Client: The target is a type II secretion system protein from Thermus thermophilus: MYDPLSDAVSRTEGYLKQVRAKAMATTSAYRVSVNGNRLEAAYAGTCRSPSFTPDPALQMELPQGVSAALTPGGAALCFTSRGLLMLLNGGSYTGEPILTLRDTPGRSKALKLLLGGGVVRQ
The starting antibody Fv, numbered sequentially along each chain, is: VH: EVQLVESGGGLVQPKGSLKLSCAASGFTFRYYNMNWVRQAPGKGLEWVARIRSKSDDYVTYYADSVKDRFTISRDDSQSMLYLQMNNLKTEDTAMYYCVRPLSDYWGQGTSVTVSS VL: DIQMTQSPASLSASVGETVTITCRASGNLTGFLAWFQQKQGKSPQLLVYNAANLKDGVPSRFSGSGSGTQYSLKINSLQPEDFGSYYCQHDDESSQTFGGGTKLEIK

Backbone model:
Amino acid sequence: MYDPLSDAVSRTEGYLKQVRAKAMATTSAYRVSVNGNRLEAAYAGTCRSPSFTPDPALQMELPQGVSAALTPGGAALCFTSRGLLMLLNGGSYTGEPILTLRDTPGRSKALKLLLGGGVVRQ
Amino acid sequence: EVQLVESGGGLVQPKGSLKLSCAASGFTFRYYNMNWVRQAPGKGLEWVARIRSKSDDYVTYYADSVKDRFTISRDDSQSMLYLQMNNLKTEDTAMYYCVRPLSDYWGQGTSVTVSS
Amino acid sequence: DIQMTQSPASLSASVGETVTITCRASGNLTGFLAWFQQKQGKSPQLLVYNAANLKDGVPSRFSGSGSGTQYSLKINSLQPEDFGSYYCQHDDESSQTFGGGTKLEIK
């Protein structure tokens, strides 16, 4: 039975794993940014790079009616070349980042991003 | 189209009670988490309460200012949202809106005045 | 609980000017940020969701931005229909918090 929110959770998990795998395979850092209903990936030499190059092959649109937000707001995820997670633009945030997906009726599901690079459904 | 129509407002004395209703149409009401938001005359918007859908076990949340005095409820078979307001205070005087989440669908509001 | 401090409380501007309204959160957001417009005597209307996404039908002269604890709504080239009140909203799983509002008046 199709559920856009559950579909979005599954696709986002797969997307994050794919980006992490590409960071390791290419020995590059990969940044993931949330832009409303899209997740966007860009790469650089390290997560500390002042600039990243977009990777058009790693753009993902969420199902219609689903949007995403990262906690902390305005942050981005960065996978190192070893597959570890760094948080970019997180300010003073000290917890593990959370990606929240929300559908039009207001239901939500969350993914917690582990510093070792794993993703856990909440 | 989507419609939210509030009713049940009026004039009530302090410590009195009122029950507000919101009739929903034009969408599948039972899927939606629903909110009440109020606006005191000449003031800003203040969130009051939320009730989640059946799939989230109808969990409710309240603003601290109304907790233990107000009860949000719903009847999915009739597509109705309710707000039972007890022990009313003058600071509860406001226009009360029924609001569907994530969207720009707000009712027209129903006015509650709490005064001696 | 996240508190939203909105500024300025009121703003006078001429048609054609560009204005910016800000909201500062008491801590890092745990949910979604939105902007609403309310014309006198009317219910609020959604302008921006997820901090930066324009609702369909909203003119492109509106834009949202921000990160961390600081968020802004920018209105380029003000039009007569843009005058009214503006509110930011933080909306998480359990609750909503509105900013105090900004009344935008024609000069």
């Amino acid at each position: 039975m199709y559920d856009p929110l559950s579909d979005a959770v599954s696709r986002t998990e797969g997307y994050l794993k794919q980006v992490r795998a590409k960071a390791m395979a290419t020995t590059s850092a990969y940044r993931v940014s949330v832009n409303g209903n899209r997740l966007e990936a860009a790469y650089a030499g390290t997560c500390r790079s002042p600039s990243f190059t977009p990777d058009p092959a790693l753009q993902m649109e969420l199902p219609q009616g689903v949007s995403a937000a990262l906690t902390p707001g305005g942050a981005a995820l960065c996978f190192t070349s070893r597959g570890l997670l760094m948080l970019l633009n997180g300010g003073s945030y000290t917890g593990e980042p959370i990606l929240t997906l929300r559908d039009t009726p207001g239901r939500s599901k969350a993914l917690k991003l582990l510093l070792g690079g794993g993703v856990v459904r909440q | 189209e989507v419609q939210l129509v509030e009713s049940g407002g009026g004039l009530v004395q302090p410590k009195g009670s009122l029950k507000l209703s919101c009739a929903a149409s034009g969408f599948t009401f039972r899927y939606y988490n629903m909110n009440w938001v109020r606006q005191a005359p000449g003031k800003g918007l203040e969130w009051v309460a939320r009730i989640r859908s059946k799939s989230d076990d109808y969990v409710t949340y309240y603003a601290d200012s109304v907790k233990d005095r107000f009860t949000i409820s719903r009847d999915d078979s009739q597509s109705m949202l309710y707000l039972q307001m007890n022990n009313l205070k003058t600071e509860d005087t406001a226009m009360y809106y029924c609001v569907r989440p994530l969207s720009d669908y707000w009712g027209q509001g129903t006015s509650v005045t709490v005064s001696s | 609980d996240i508190q939203m401090t909105q500024s300025p409380a009121s703003l006078s501007a001429s048609v054609g000017e560009t204005v910016t309204i800000t909201c500062r959160a008491s801590g890092n957001l745990t949910g979604f940020l939105a902007w609403f417009q309310q014309k006198q005597g009317k219910s609020p209307q959604l302008l921006v969701y997820n901090a930066a996404n324009l609702k369909d039908g909203v003119p492109s002269r509106f834009s949202g931005s921000g990160s961390g604890t600081q968020y802004s709504l920018k209105i380029n080239s003000l039009q007569p229909e843009d005058f009214g009140s503006y509110y930011c909203q933080h909306d998480d799983e359990s609750s909503q918090t509105f900013g105090g509002g900004t009344k935008l008046e024609i000069k």

Consultant: Every structure and every effect on binding here is a computer prediction rather than a measurement.

Client: Imagine a candidate differing from the start only by heavy p.Ser53Lys. How does its affinity compare?

Consultant: Predicted affinity is far lower. Heavy Ser53, in CDR-H2, grazes target Arg107, and with lysine no reliable pose emerges. A long, positive side chain may be unwelcome beside that arginine. The starting design remains our template.

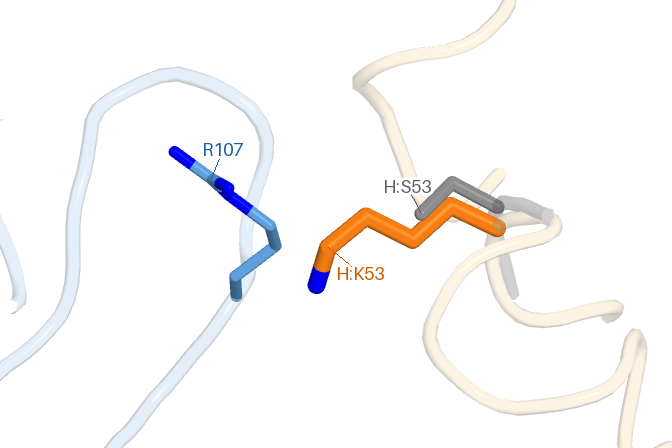
Heavy p.Ser53Lys overlaid on the earlier pose near target Arg107, with the old side chain gray, the new one orange and target residues blue. Only one of the repeated predictions is pictured each time, with dashes for its possible hydrogen bonds; some don't hold up in repeat predictions, and the text doesn't count them.

Client: Describe the change from heavy p.Tyr32Ile, heavy p.Asp56Tyr and light p.Glu93Thr together.

Consultant: Predicted affinity falls sharply. In the template, heavy Tyr32 rests against target Thr104 and Pro105, heavy Asp56 brushes target Arg107, and light Glu93 hydrogen-bonds to target Ser108. The candidate has no dependable pose, and no single mutation can be blamed.

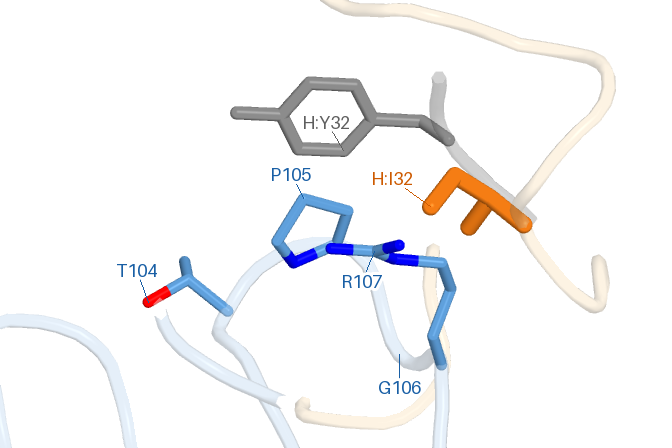
Heavy p.Tyr32Ile with target Thr104, Pro105, Gly106 and Arg107.

Client: Rate light p.Asn28Leu as a modification.

Consultant: Beneficial, by prediction, so it enters the template. In CDR-L1, asparagine lies against target Pro72 and Tyr93, whereas leucine meets Pro72, Gly73 and Gly90. A nonpolar side chain plausibly suits the proline ring better. Light Leu29 gains a backbone hydrogen bond to target Gly73, and light Phe32 reaches target Ser67, while light Ser67 and Gly68 release target Gly74 and Gly73.

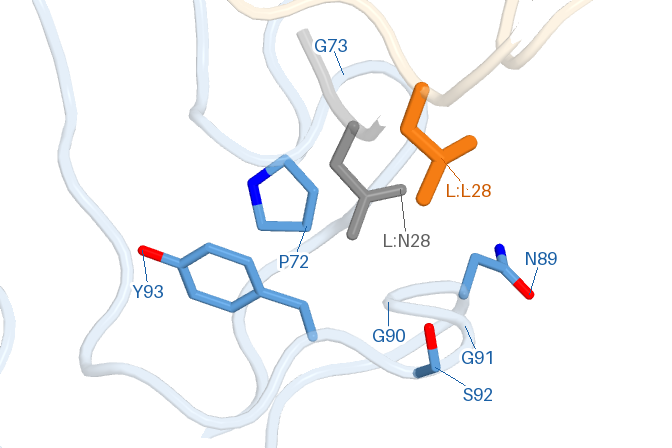
Light p.Asn28Leu with target Pro72, Gly73, Gly90 and Tyr93.

Client: Does light p.Phe32Ile improve or worsen binding?

Consultant: It greatly worsens predicted binding. The CDR-L1 phenylalanine covers target Ser67, Ala68, Ala69 and Arg102, while isoleucine yields no trustworthy pose. A branched side chain probably cannot replace a flat ring lying across these strands.

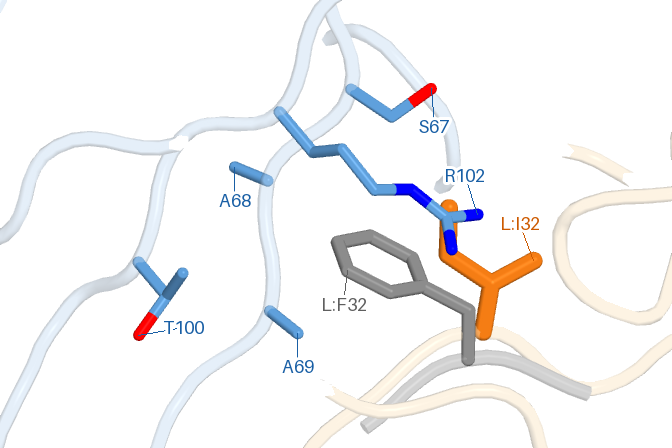
Light p.Phe32Ile overlaid on the earlier pose beside target Ser67, Ala68, Ala69 and Arg102.

Client: How would a version with heavy p.Asn33Asp, heavy p.Leu102Ile and light p.Gly31Lys compare?

Consultant: Its expected affinity is much lower. Heavy Asn33 normally hydrogen-bonds to the backbone of target Pro105 and Gly106, heavy Leu102 leans on target Arg102, and light Gly31 skims target Ala69. The candidate finds no convincing placement, leaving each mutation's share unclear.

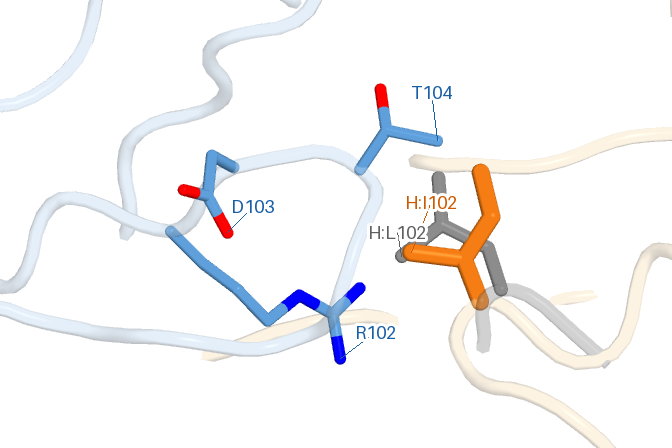
Heavy p.Leu102Ile overlaid on the earlier pose near target Arg102, Asp103 and Thr104.

Client: What change comes from heavy p.Asn33Asp alone?

Consultant: Predicted affinity falls, though less steeply. This CDR-H1 residue keeps its backbone bond to target Pro105, but its side chain now touches Gly106 without hydrogen-bonding. Aspartate lacks asparagine's amide donor, which may explain the loss. A new contact between light Asn53 and target Gly36 does not compensate.

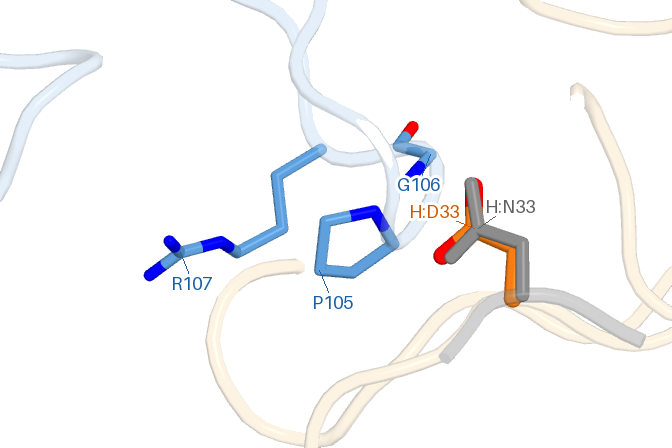
Heavy p.Asn33Asp with target Pro105, Gly106 and Arg107.

Client: How do you rate light p.Phe32Asp?

Consultant: Very harmful, according to the prediction. The ring spanning target Ser67 to Ala69 and Arg102 is gone, and no credible pose remains. Aspartate could in principle pair with the arginine, but charge seems a poor substitute for broad aromatic contact.

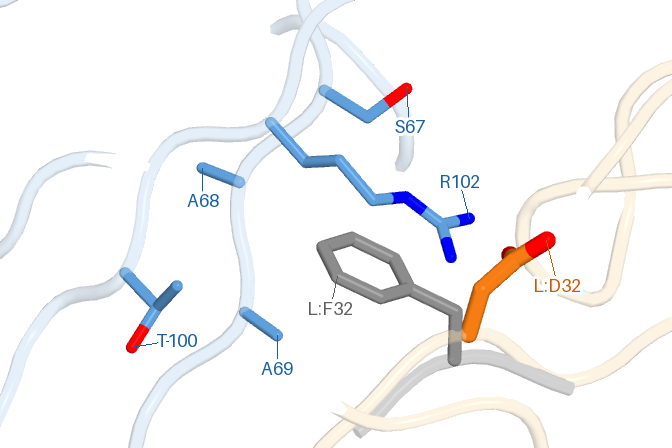
Light p.Phe32Asp overlaid on the earlier pose beside target Ser67, Ala68, Ala69 and Arg102.

Client: Can you tell me whether light p.Asp91Glu helps or hurts?

Consultant: It hurts modelled binding badly. Both acids at this CDR-L3 position form a salt bridge with target Arg102, but light Asn50 loses its hydrogen bond to target Ser67. The extra methylene may push the neighbouring contacts out of alignment.

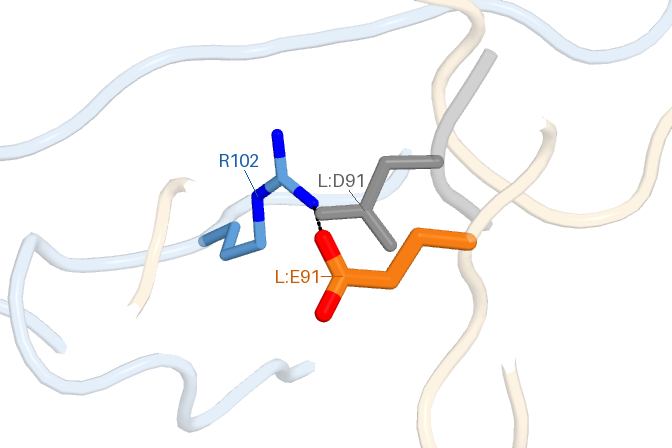
Light p.Asp91Glu with target Arg102.

Client: Suppose only light p.Asn50Leu separates a candidate from the template. How does it compare?

Consultant: Computed affinity is far lower, and the pose becomes uncertain. Light Asn50, in CDR-L2, hydrogen-bonds to target Ser67. Leucine is similar in size but cannot make that bond, suggesting this spot needs a polar partner.

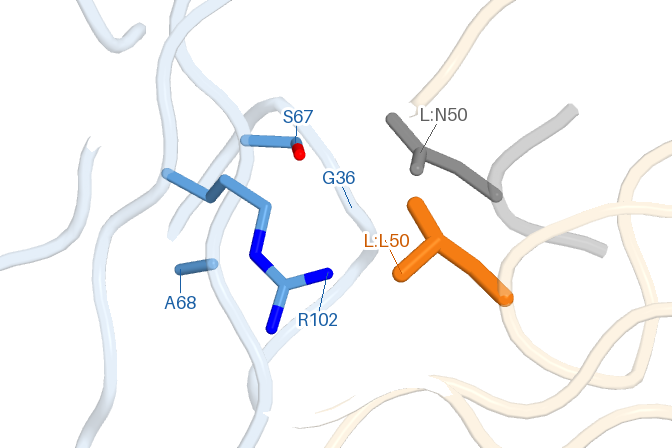
Light p.Asn50Leu with target Gly36, Ser67, Ala68 and Arg102.

Client: Describe the effect of heavy p.Pro101Ala.

Consultant: Predicted affinity rises, and this candidate becomes the template. In CDR-H3, proline touches target Gly106, whereas alanine touches Pro105. Removing the ring may let the loop settle more comfortably, though that small contact shift hardly explains the gain.

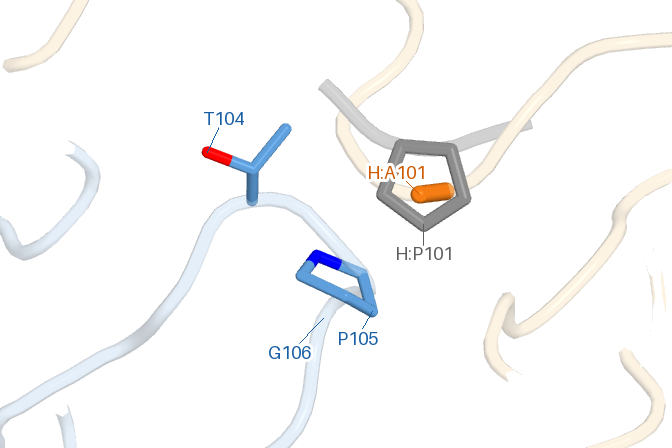
Heavy p.Pro101Ala with target Thr104, Pro105 and Gly106.

Client: What is your rating of light p.Leu29Ile?

Consultant: Neutral, as predicted, so the template stays. Either residue bonds to target Gly73 through its backbone, which may be why the swap matters little. Light Gly31 gains a backbone hydrogen bond with target Leu70, while light Phe32 loses touch with target Ser67.

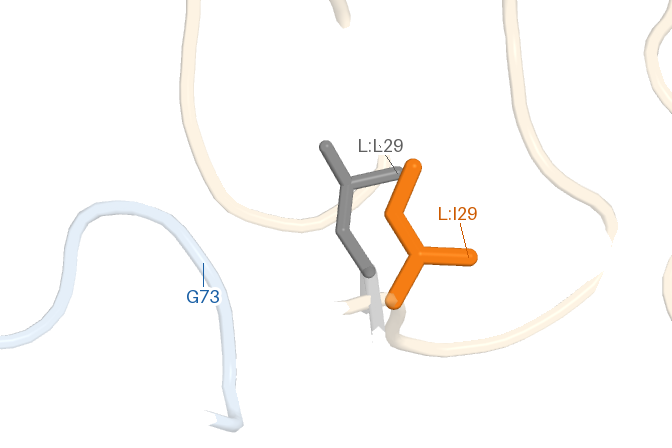
Light p.Leu29Ile with target Gly73.

Client: Is binding better or worse with light p.Phe32Leu?

Consultant: Much worse in the prediction. Phenylalanine now contacts target Ser67, Ala68, Ala69, Thr100 and Arg102, and leucine gives no settled pose. Together with isoleucine and aspartate, this suggests the ring's shape matters beyond simple hydrophobicity.

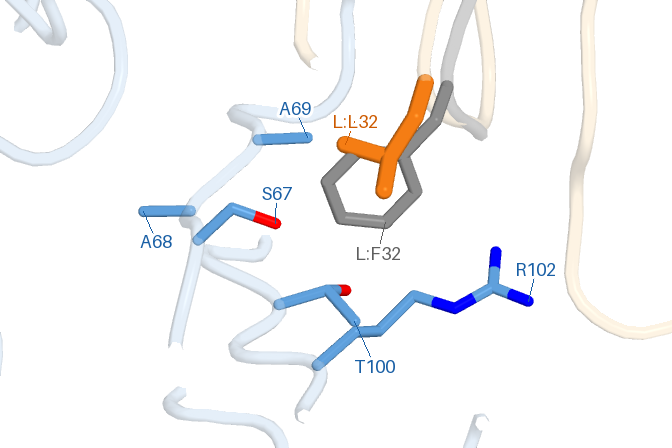
Light p.Phe32Leu with target Ser67, Ala68, Ala69, Thr100 and Arg102.

Client: Picture the template with heavy p.Asn33Pro, light p.Leu28Asn and light p.Asp91Ser. Where is its affinity?

Consultant: Far lower by prediction, with no reliable pose. Proline lacks the hydrogen-bond donors that heavy Asn33 offers target Pro105 and Gly106. Light Leu28, against target Pro72 and Tyr93, reverts to the less favored asparagine, and serine cannot keep the salt bridge to target Arg102. Any of these could contribute.

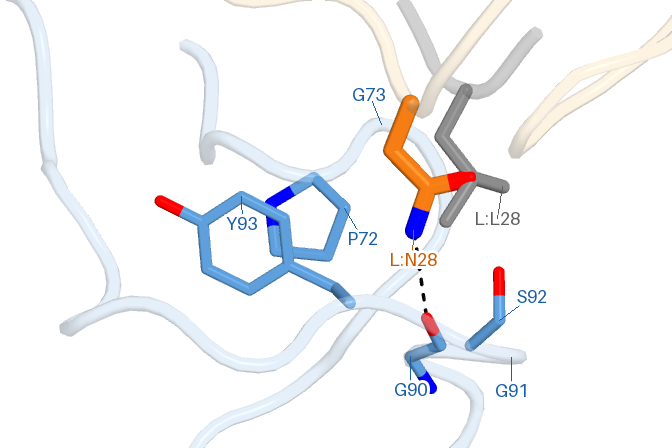
Light p.Leu28Asn with target Pro72, Gly73 and Tyr93.

Client: What happens with heavy p.Leu102Met, light p.Leu28Tyr and light p.Phe32Ser?

Consultant: Predicted affinity drops steeply. Light Tyr28 keeps target Pro72 and Tyr93 and adds hydrogen bonds to Gly90, Ser92 and Tyr93, while light Leu29 gains one to target Thr71. However, heavy Met102 retains target Arg102 but loses Thr104 and Gly106, and light Ser32 makes no lasting contact. The missing ring is a likely cause, given the single substitutions there, but it is not isolated here.

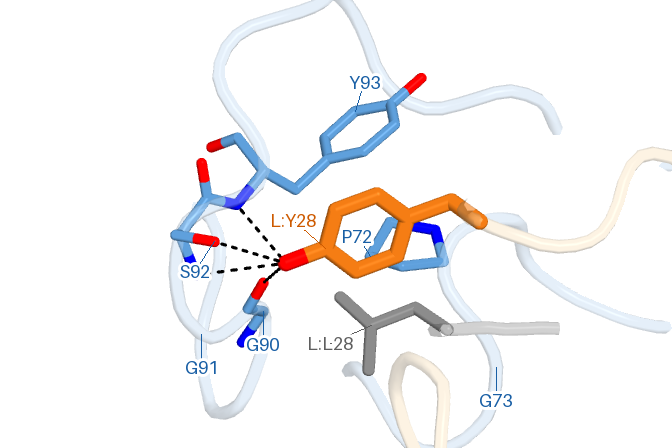
Light p.Leu28Tyr with target Pro72, Gly90, Ser92 and Tyr93.

Client: Rate the combination of heavy p.Ser55Tyr, light p.Thr30Asp and light p.Asp91Ser.

Consultant: Strongly harmful to predicted binding. Heavy position 55 loses its faint touch on target Arg107, while light position 30 goes from grazing target Thr71 to resting on Ala69 and Thr71. Light Ser91 has a backbone hydrogen bond to target Arg102 in place of the salt bridge. Losing that charge pair may be costly, though the effects cannot be separated.

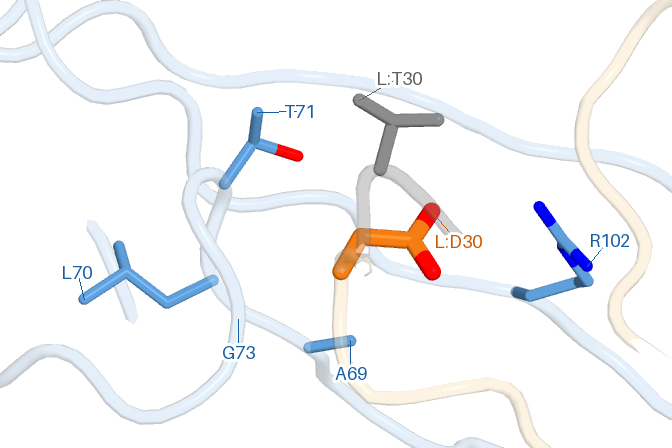
Light p.Thr30Asp, with the old binder overlaid on the new pose, near target Ala69, Thr71 and Arg102.

Client: Do heavy p.Arg52Lys, light p.Leu29Ile and light p.Thr30Ser together improve or worsen binding?

Consultant: They improve predicted binding and are carried forward. Heavy position 52 has no persistent target contact either way. Light Ile29 keeps the backbone bond to target Gly73, and light Ser30 brushes Leu70 and Gly73 as well as Thr71. Light Leu28 gains target Thr71, light Gly31 bonds to target Leu70, and light Phe32 leaves target Ser67. Those last two shifts also accompany the neutral p.Leu29Ile alone, so the contacts do not pinpoint the gain.

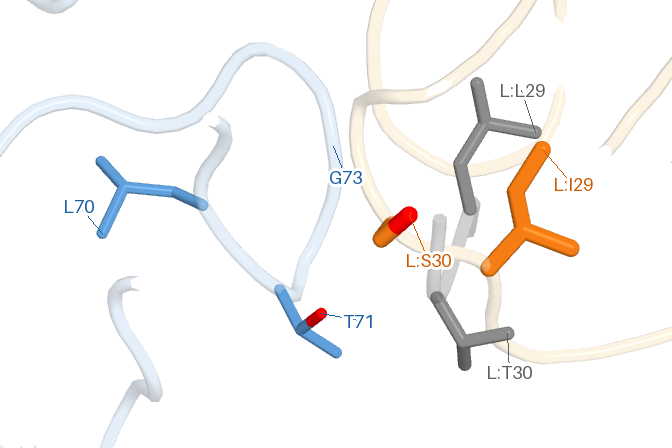
Light p.Leu29Ile and p.Thr30Ser with target Leu70, Thr71 and Gly73.

Client: Which design is best overall?

Consultant: That last candidate, which has a confidently modelled interface and is predicted to bind far better than the start. It carries heavy p.Arg52Lys and p.Pro101Ala, plus light p.Asn28Leu, p.Leu29Ile and p.Thr30Ser: VH: EVQLVESGGGLVQPKGSLKLSCAASGFTFRYYNMNWVRQAPGKGLEWVARIKSKSDDYVTYYADSVKDRFTISRDDSQSMLYLQMNNLKTEDTAMYYCVRALSDYWGQGTSVTVSS VL: DIQMTQSPASLSASVGETVTITCRASGLISGFLAWFQQKQGKSPQLLVYNAANLKDGVPSRFSGSGSGTQYSLKINSLQPEDFGSYYCQHDDESSQTFGGGTKLEIK

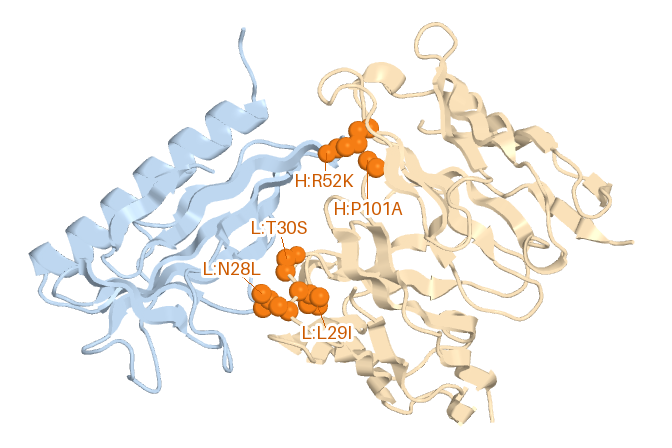
The final complex, with the target pale blue, the binder pale orange and side chains that differ from the start as orange spheres.

Client: What does this target want from a binder?

Consultant: Around target Arg102 and the Ser67 to Ala69 strand, the predictions favor an aromatic ring at light Phe32, a short acid at light Asp91 and a polar partner for target Ser67 at light Asn50. Near target Pro72, they prefer leucine to asparagine at light 28, with the backbones of light Ile29 and Gly31 bonding to target Gly73 and Leu70.

On the target's Thr104 to Gly106 stretch, they favor an amide at heavy Asn33 and alanine over proline at heavy 101. Heavy Tyr32 and Leu102 supply packing there, though neither is tested alone.

The predictions argue against removing the light Phe32 ring, lengthening light Asp91, making light Asn50 nonpolar, putting an acid at heavy 33, or placing lysine at heavy 53 beside target Arg107.